Designing a minibinder against an EssD-like protein

The target is a bacterial protein containing a type VII secretion system EssD-like domain, and the sequence used here may be just one domain of it. Its binding site consists of a beta strand, the loop leading into it and a nearby helix.

Target sequence: MPSYPMLAQYLAVVPAGSGESGFAPQIIPYLTDIWLREYFARVRKCDVVEVPIDRFTYLFDIEPGRLIAAWGVSRGKHSAPRPASRMKGHPKGGGADTHRGHAIAHTLGGGTDINLVPQLGSVNVGAFRVLEKEAVATPGALYFTHFIYRGARDQRASWVEQGLLVPGRAPKVTLHGN

Starting minibinder, 73 residues: RLSVIDRLRLILRDPDLDFVRLADGIYVASDADAVYVAFASSSGAFLTVYIYSPDGTVIIHYRYDPDADDDDR

Computed backbone of the complex, before any changes:
């Protein structure tokens, strides 16, 4: 399980109202370095792409076709309709009782395609939504999800972390079974 | 066995990219679509490729393949 011993210290110096530029120099590289190191320790072979799509950035392993992490700064509630189209065959099924969950909530502006993950129904409609609602209510906060896989070929993450990083507040990182 | 440049061309799906080695483990190329900056570990098992598009988009590949030097034998 990942540990973030410097996160509170790094968050304490992010200026309020700075938006993405406040997180980019230190917090985002700190997080992505931890996520990639954890991922590389568990997989023998990967091709991870870091790609920005609109206001959000994704770490996606194109070798197995699965999402490692997604992040972006909240700008409040996003009210555009959900798009109908999706990446063909993605996400692959995660087993019984799984749904196509959003790594970044639609209400935060998260799209489809690589943003869709296999998610247990209880996680998708329950505890996961509590922090999503807080993120929607907190413009200027960095929101992230981090998907932790047991096996190199698993399509459903065994755990998902949510993070909400608000300048002037303690970091909030929550681990969910998936 | 594939060279680092050959592997970069495969990762980027572009056999015509003319990478130049700037230093040990550092490679660059450009075309009409982007500038490419690649870093290779000393073993070659880890490659990082930065793709800079004219619109300011940056896409990064983190490729890990500990058997890369042996895959072609």
């Amino acid at each position: 399980m990942p540990s973030y011993p410097m996160l509170a210290q790094y968050l304490a110096v992010v200026p309020a109202g700075s938006g993405e530029s406040g997180f980019a120099p230190q917090i985002i590289p700190y997080l992505t370095d931890i996520w990639l190191r954890e991922y590389f320790a568990r997989v023998r072979k990967c091709d991870v792409v870091e790609v920005p799509i609109d206001r959000f950035t994704y770490l996606f392993d194109i070798e197995p076709g699965r999402l490692i992490a997604a992040w972006g700064v909240s700008r409040g509630k996003h009210s555009a309709p959900r798009p109908a189209s999706r990446m063909k065959g993605h996400p692959k099924g995660g087993g019984a009782d799984t749904h196509r969950g959003h790594a970044i909530a639609h209400t935060l502006g998260g799209g489809t395609d690589i943003n869709l993950v296999p998610q247990l129904g209880s996680v998708n409609v329950g505890a996961f939504r509590v922090l999503e609602k807080e993120a929607v209510a907190t413009p200027g906060a960095l929101y992230f999800t981090h998907f932790i896989y047991r096996g190199a070929r698993d399509q459903r993450a065994s755990w998902v972390e949510q993070g909400l990083l608000v300048p002037g507040r303690a970091p909030k990182v929550t681990l969910h079974g998936n | 066995r594939l060279s680092v440049i050959d592997r970069l061309r495969l990762i980027l799906r572009d056999p015509d990219l003319d990478f130049v080695r700037l230093a040990d483990g550092i490679y660059v190329a450009s075309d009409a679509d982007a500038v490419y900056v690649a870093f290779a570990s000393s073993s070659g098992a880890f490659l990082t490729v930065y793709i800079y598009s004219p619109d300011g988009t940056v896409i990064i590949h983190y490729r890990y393949d500990p058997d890369a030097d042996d895959d072609d034998r």

The starting binder lays its fifth strand alongside the target's strand. Binder residues Ile60, Tyr62 and Tyr64 make backbone hydrogen bonds with the target's Glu50, Val48 and Cys46, respectively. A script chooses the edits, making each mutant from the best design so far. All structures and outcomes here come from computer predictions judged at the interface, and none has been measured.

The first mutant changes Ile11 to Val in the binder's first helix, Arg63 to His in its fifth strand and Pro66 to Ala in the following loop. It ranks better, and all three edits carry forward. Ala66 gains a backbone hydrogen bond with the target's Arg44, plausibly because alanine has the backbone NH that proline lacks, and binder Tyr64 now rests against target Val43. Position 63 gives up its salt bridge to target Asp47, which His63 and Val11 only graze. No single edit can take the credit.

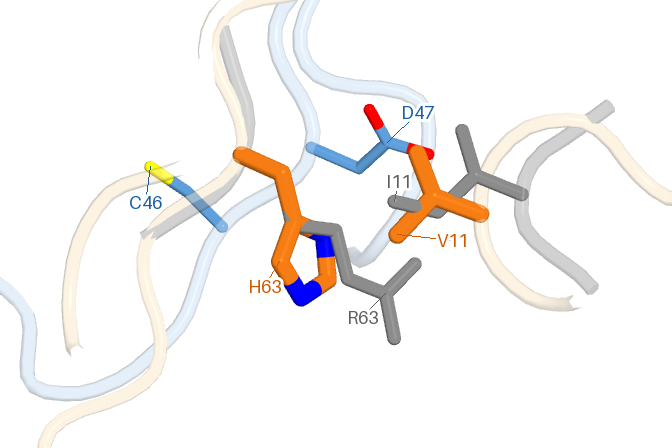
Arg63 to His and Ile11 to Val beside target Cys46 and Asp47, with old side chains gray, new ones orange and target residues blue. Here and below, any dashes link polar atoms that lie close in one sampled model; a bond that most other predictions lack is treated as absent in the text.

Changing Ile59 to Val in the fifth strand puts the binder far behind in the prediction. Ile59 sits against the target's Val51, and the mutant cannot be placed on the target reliably. Valine is only one carbon smaller, so this hydrophobic contact may depend on isoleucine's reach.

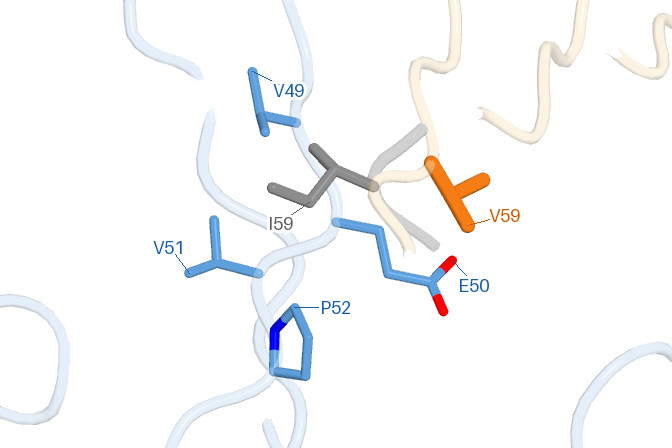
Ile59 to Val near target Val49, Glu50, Val51 and Pro52.

The next mutant combines Phe46 to Ile in the binder's fourth strand with His61 to Leu, Tyr62 to Ser and Ala66 to Asp. It ranks far worse, with no dependable binding position. Losing the rings that meet target Phe40 (from Phe46) and Leu36 and Val48 (from Tyr62) is one possible cause.

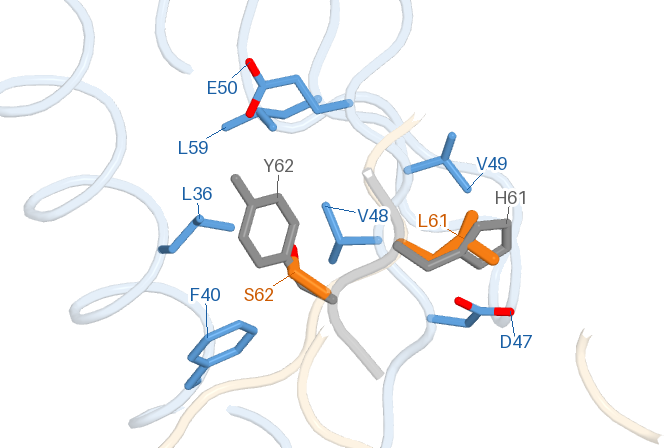
Tyr62 to Ser and His61 to Leu, overlaid on the earlier pose near target Leu36, Asp47, Val48 and Glu50.

With Asp70 to Val, in the binder's tail, the design comes out ahead in the prediction and becomes the best design so far. Asp70 forms a salt bridge with the target's Arg44, whereas valine makes no lasting contact. The contacts do not explain the gain.

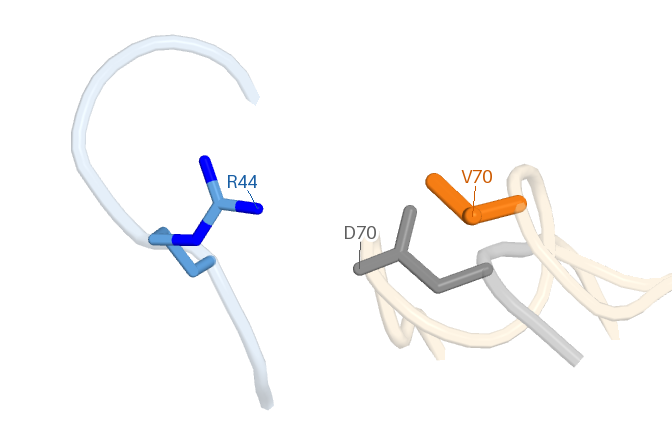
Asp70 to Val with target Arg44.

Tyr62 to Glu, Asp65 to Leu and Asp67 to Asn, spanning the fifth strand and its loop, together rank far worse. The binder's placement becomes uncertain. Glutamate may be repelled by target Glu50, the tyrosine's hydrogen bond partner, and neutral Asn67 cannot keep a salt bridge to target Arg44.

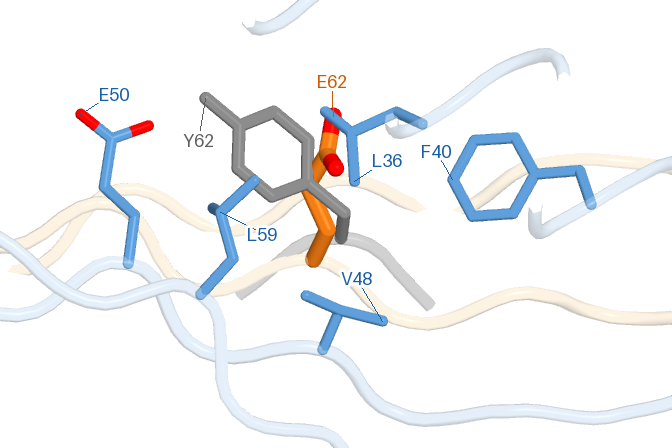
Tyr62 to Glu, overlaid on the earlier pose near target Leu36, Val48 and Glu50.

On its own, His61 to Leu in the fifth strand ranks about the same and is not kept. Histidine hydrogen bonds to target Asp47 and touches Val49, while leucine simply leans on Asp47. Binder His63 moves its hydrogen bond from the target's Cys46 backbone to Asp47, which may compensate.

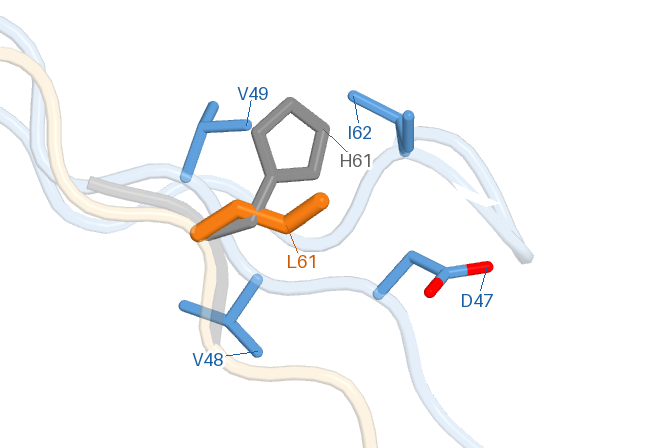
His61 to Leu near target Asp47, Val48 and Val49.

One position earlier, Ile60 to Asn comes out far behind in the prediction. Isoleucine lies against target Glu50 and pairs with its backbone, but the mutant finds no convincing fit. Asparagine is less inclined to form a beta strand, so it may unsettle the pairing.

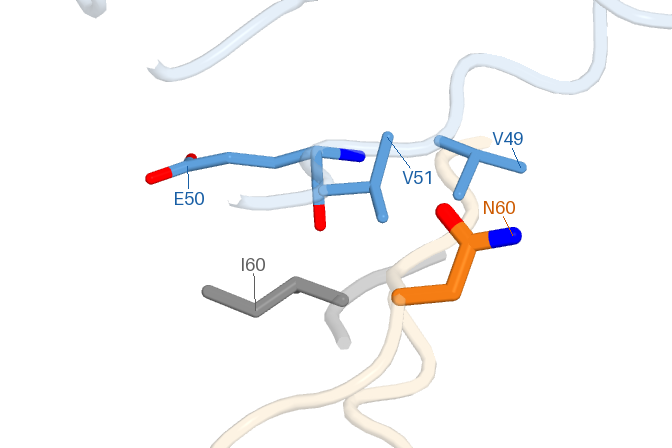
Ile60 to Asn, overlaid on the earlier pose near target Val49, Glu50 and Val51.

In the loop after the fifth strand, Ala66 to Trp ranks far worse. Tryptophan keeps both the backbone hydrogen bond and the packing with target Arg44, so the contacts offer no explanation. Its bulk may be awkward for this loop.

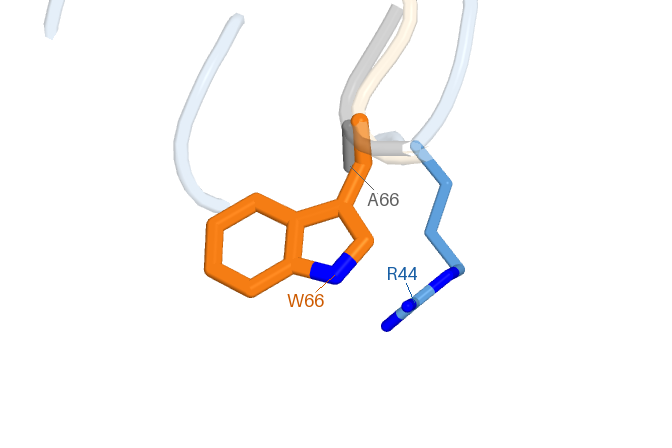
Ala66 to Trp beside target Arg44.

Arg13 to His, in a binder loop, joins Ile59 to His and Tyr64 to Phe in a mutant that ranks far worse. No trustworthy pose emerges. Position 59 turns polar where it meets the target's hydrophobic Val51, and position 64, which lies against target Phe40, Val43 and Arg44, loses its hydroxyl. Either could matter.

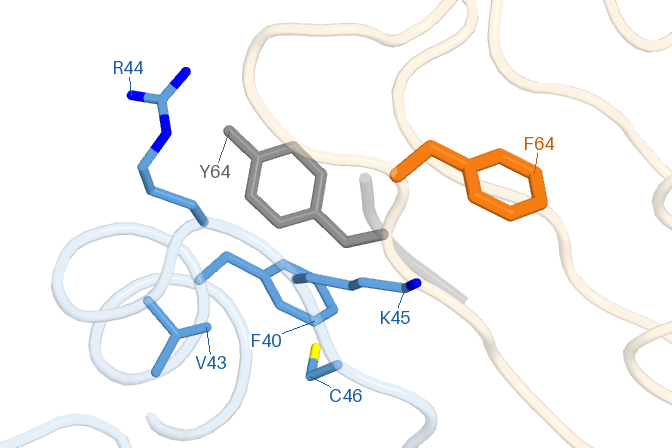
Tyr64 to Phe, overlaid on the earlier pose near target Phe40, Val43 and Arg44.

Editing Phe46 to Leu, Tyr62 to Trp, Tyr64 to Lys and Asp65 to Asn leaves the binder far behind in the prediction. Its position on the target is unresolved. The aromatic residues facing the target's helix all change at once, and lysine brings a positive charge that may sit poorly near target Arg44.

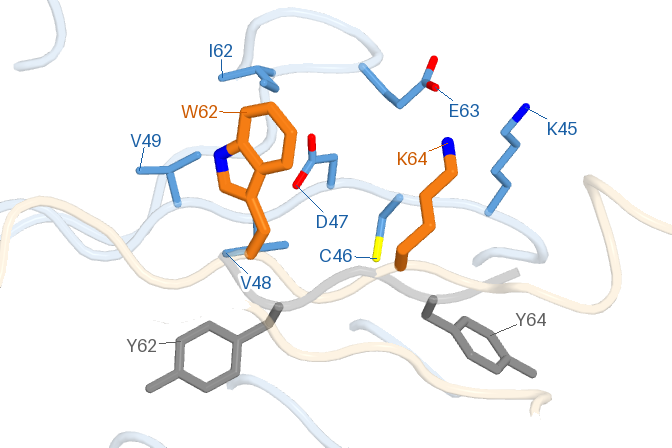
Tyr62 to Trp and Tyr64 to Lys, overlaid on the earlier pose along target Lys45 through Val49.

Another mutant carries His61 to Tyr, Tyr62 to Met, Asp65 to Gln and Ala66 to Gly, and it ranks far worse. Again the binder has no reliable placement. Methionine cannot reproduce tyrosine's side-chain hydrogen bond to target Glu50, and glycine may loosen the loop, though these effects cannot be separated.

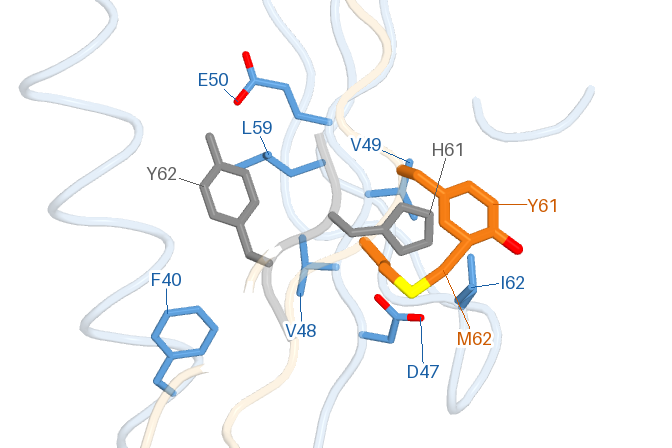
Tyr62 to Met and His61 to Tyr, overlaid on the earlier pose along target Asp47 through Glu50.

Next come Ser3 to Thr near the binder's start, Val35 to Glu in its third strand, and Val58 to Ile and His61 to Leu in its fifth. The mutant comes out ahead in the prediction, and all four edits are kept. Positions 3 and 35 make no stable target contact, and position 58 still just brushes target Glu50 and Pro52. Leu61 and His63 engage target Asp47 as in the single leucine mutant, while binder Tyr64 adds packing against target Cys46. Since Leu61 alone changes little, the gain probably involves the other edits.

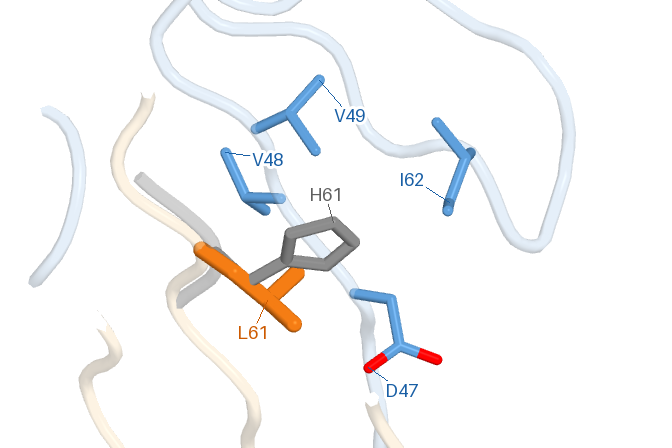
His61 to Leu with target Asp47, Val48, Val49 and Ile62.

His63 to Phe, in the fifth strand, ranks worse than this new best design so far. Phenylalanine touches target Asp47 but cannot hydrogen bond to it, suggesting that the acid prefers a polar partner. Other contacts shift too: binder Asp65 gains a salt bridge to target Lys45, but binder Ile59 and Tyr64 lose their packing with target Val51 and Val43, respectively.

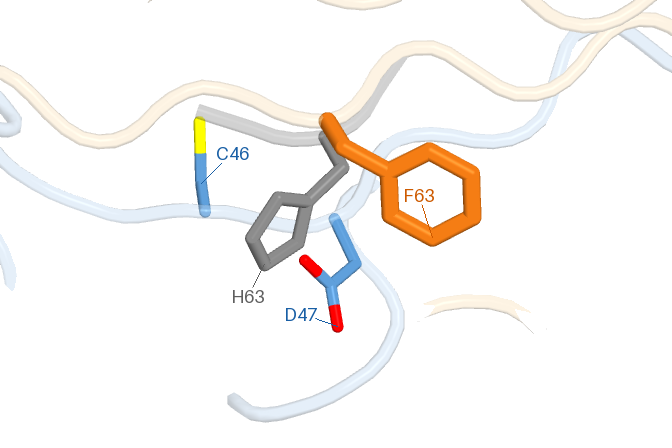
His63 to Phe beside target Cys46 and Asp47.

Together, Val11 to Met, Thr57 to Ser, Tyr62 to Phe and Ala66 to Lys come out far behind in the prediction. The binding pose is left in doubt. Binder Val11 and Thr57 have only glancing contacts to lose, so likelier causes are removing the hydroxyl that bonds to target Glu50 or placing lysine beside target Arg44.

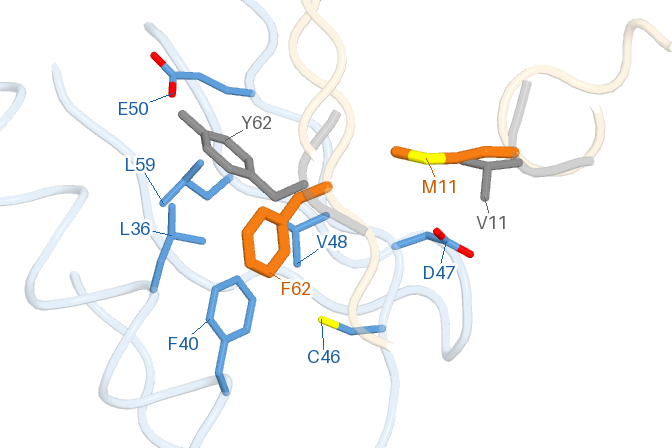
Tyr62 to Phe and Val11 to Met, overlaid on the earlier pose near target Leu36, Asp47, Val48 and Glu50.

A mutant with Ile60 to Lys, Tyr64 to Met, Ala66 to Lys and Asp67 to Tyr ranks far worse. The binder shifts, and none of these positions stays in regular contact with the target. Their backbone bonds to target Glu50, Cys46 and Arg44 disappear, as does the salt bridge to Arg44.

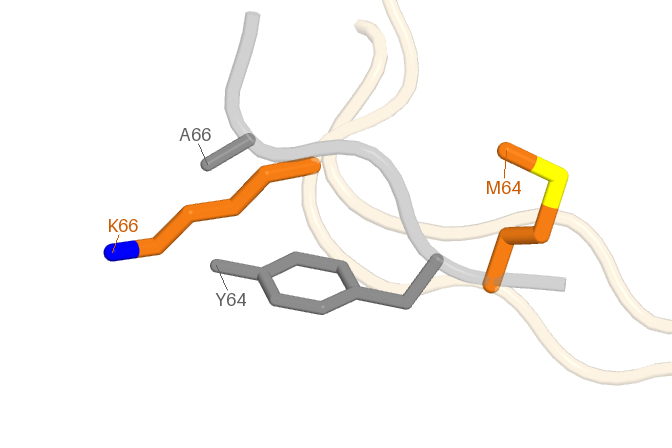
Tyr64 to Met and Ala66 to Lys, with the old binder overlaid on the new pose.

Ala32 to Asp in a loop, Glu35 to Thr in the third strand and Phe46 to Trp in the fourth put the binder far behind in the prediction. Of these, only position 46 consistently meets the target. Tryptophan keeps the contact with target Phe40 and adds Leu36 and Arg37, but binder Tyr64 loses its packing against target Val43 and Cys46. The larger ring may gain its contacts at Tyr64's expense.

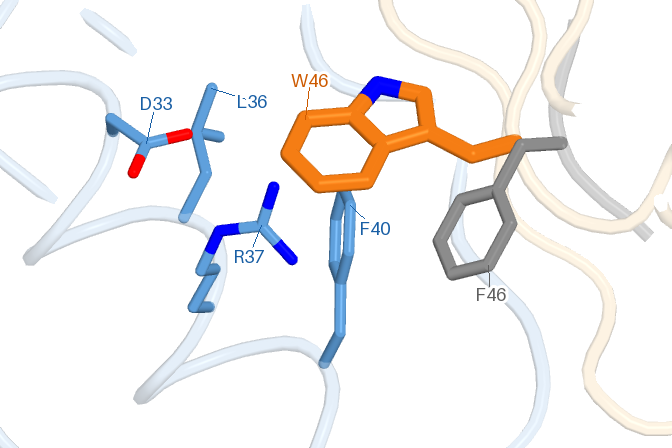
Phe46 to Trp near target Asp33, Leu36, Arg37 and Phe40.

Phe39 to Ser, in the binder's third strand, comes out about level and is not carried forward. Neither side chain has a lasting contact with the target, which fits the lack of change.

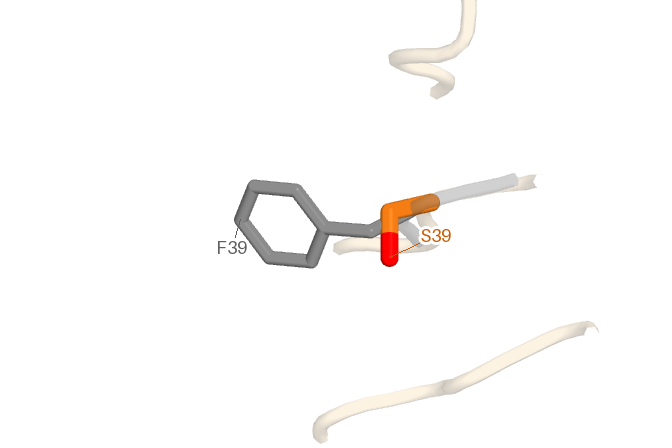
Phe39 to Ser in the binder.

Combining His63 to Phe, Ala66 to Trp and Asp67 to Tyr gives a mutant that ranks far worse. It cannot be positioned with confidence. The first two edits have each ranked worse alone, and the third removes the charge that pairs with target Arg44.

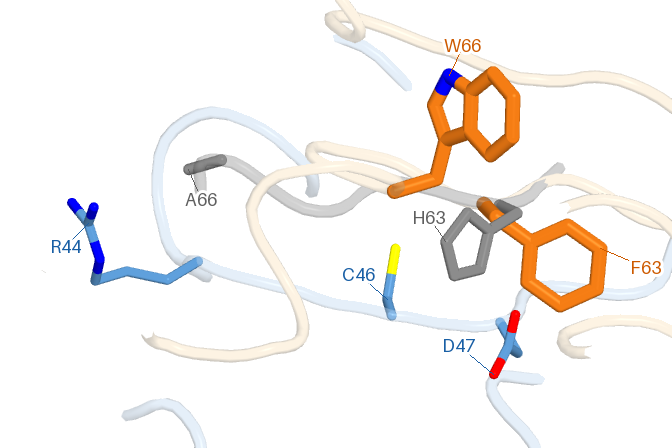
Ala66 to Trp and His63 to Phe, overlaid on the earlier pose near target Arg44, Cys46 and Asp47.

The best design overall carries Ser3 to Thr, Ile11 to Val, Val35 to Glu, Val58 to Ile, His61 to Leu, Arg63 to His, Pro66 to Ala and Asp70 to Val. It ranks far better than the start, and its interface is predicted with confidence.

Final sequence: RLTVIDRLRLVLRDPDLDFVRLADGIYVASDADAEYVAFASSSGAFLTVYIYSPDGTIIILYHYDADADVDDR

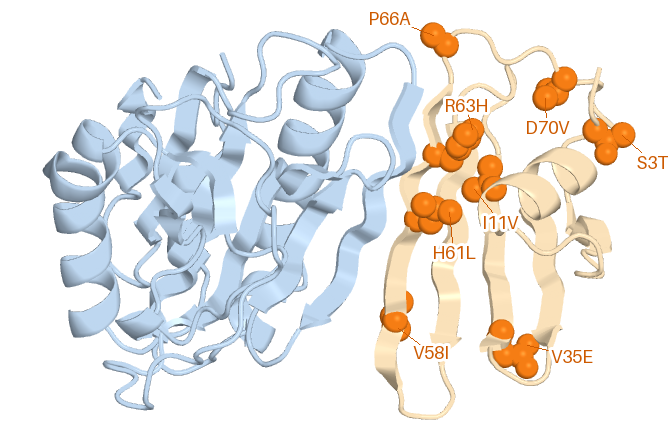
The final complex, with the target pale blue, the binder pale orange and side chains that differ from the start as orange spheres.

Against this target, the predictions favor a binder whose positions 60, 62, 64 and 66 pair with the target's backbone from Glu50 back to Arg44. They favor isoleucine at binder positions 59 and 60, where even one edit to a shorter or more polar side chain, respectively, costs a great deal. Binder Phe46, Tyr62 and Tyr64 cover the hydrophobic patch around target Leu36, Phe40, Val43 and Val48. Every mutant that alters these rings ranks far worse, although none changes one in isolation.

Further along the binder, the predictions favor a hydrogen-bonding histidine at 63 for target Asp47, a small alanine at 66 and, on less direct evidence, aspartates at 65 and 67 beside target Lys45 and Arg44. Binder position 61 accepts histidine or leucine, and 70 does better with valine than aspartate. The edits to avoid are those that shorten Ile59, make Ile60 polar, replace the aromatic residues on the patch, put phenylalanine at 63 or add bulk at 66.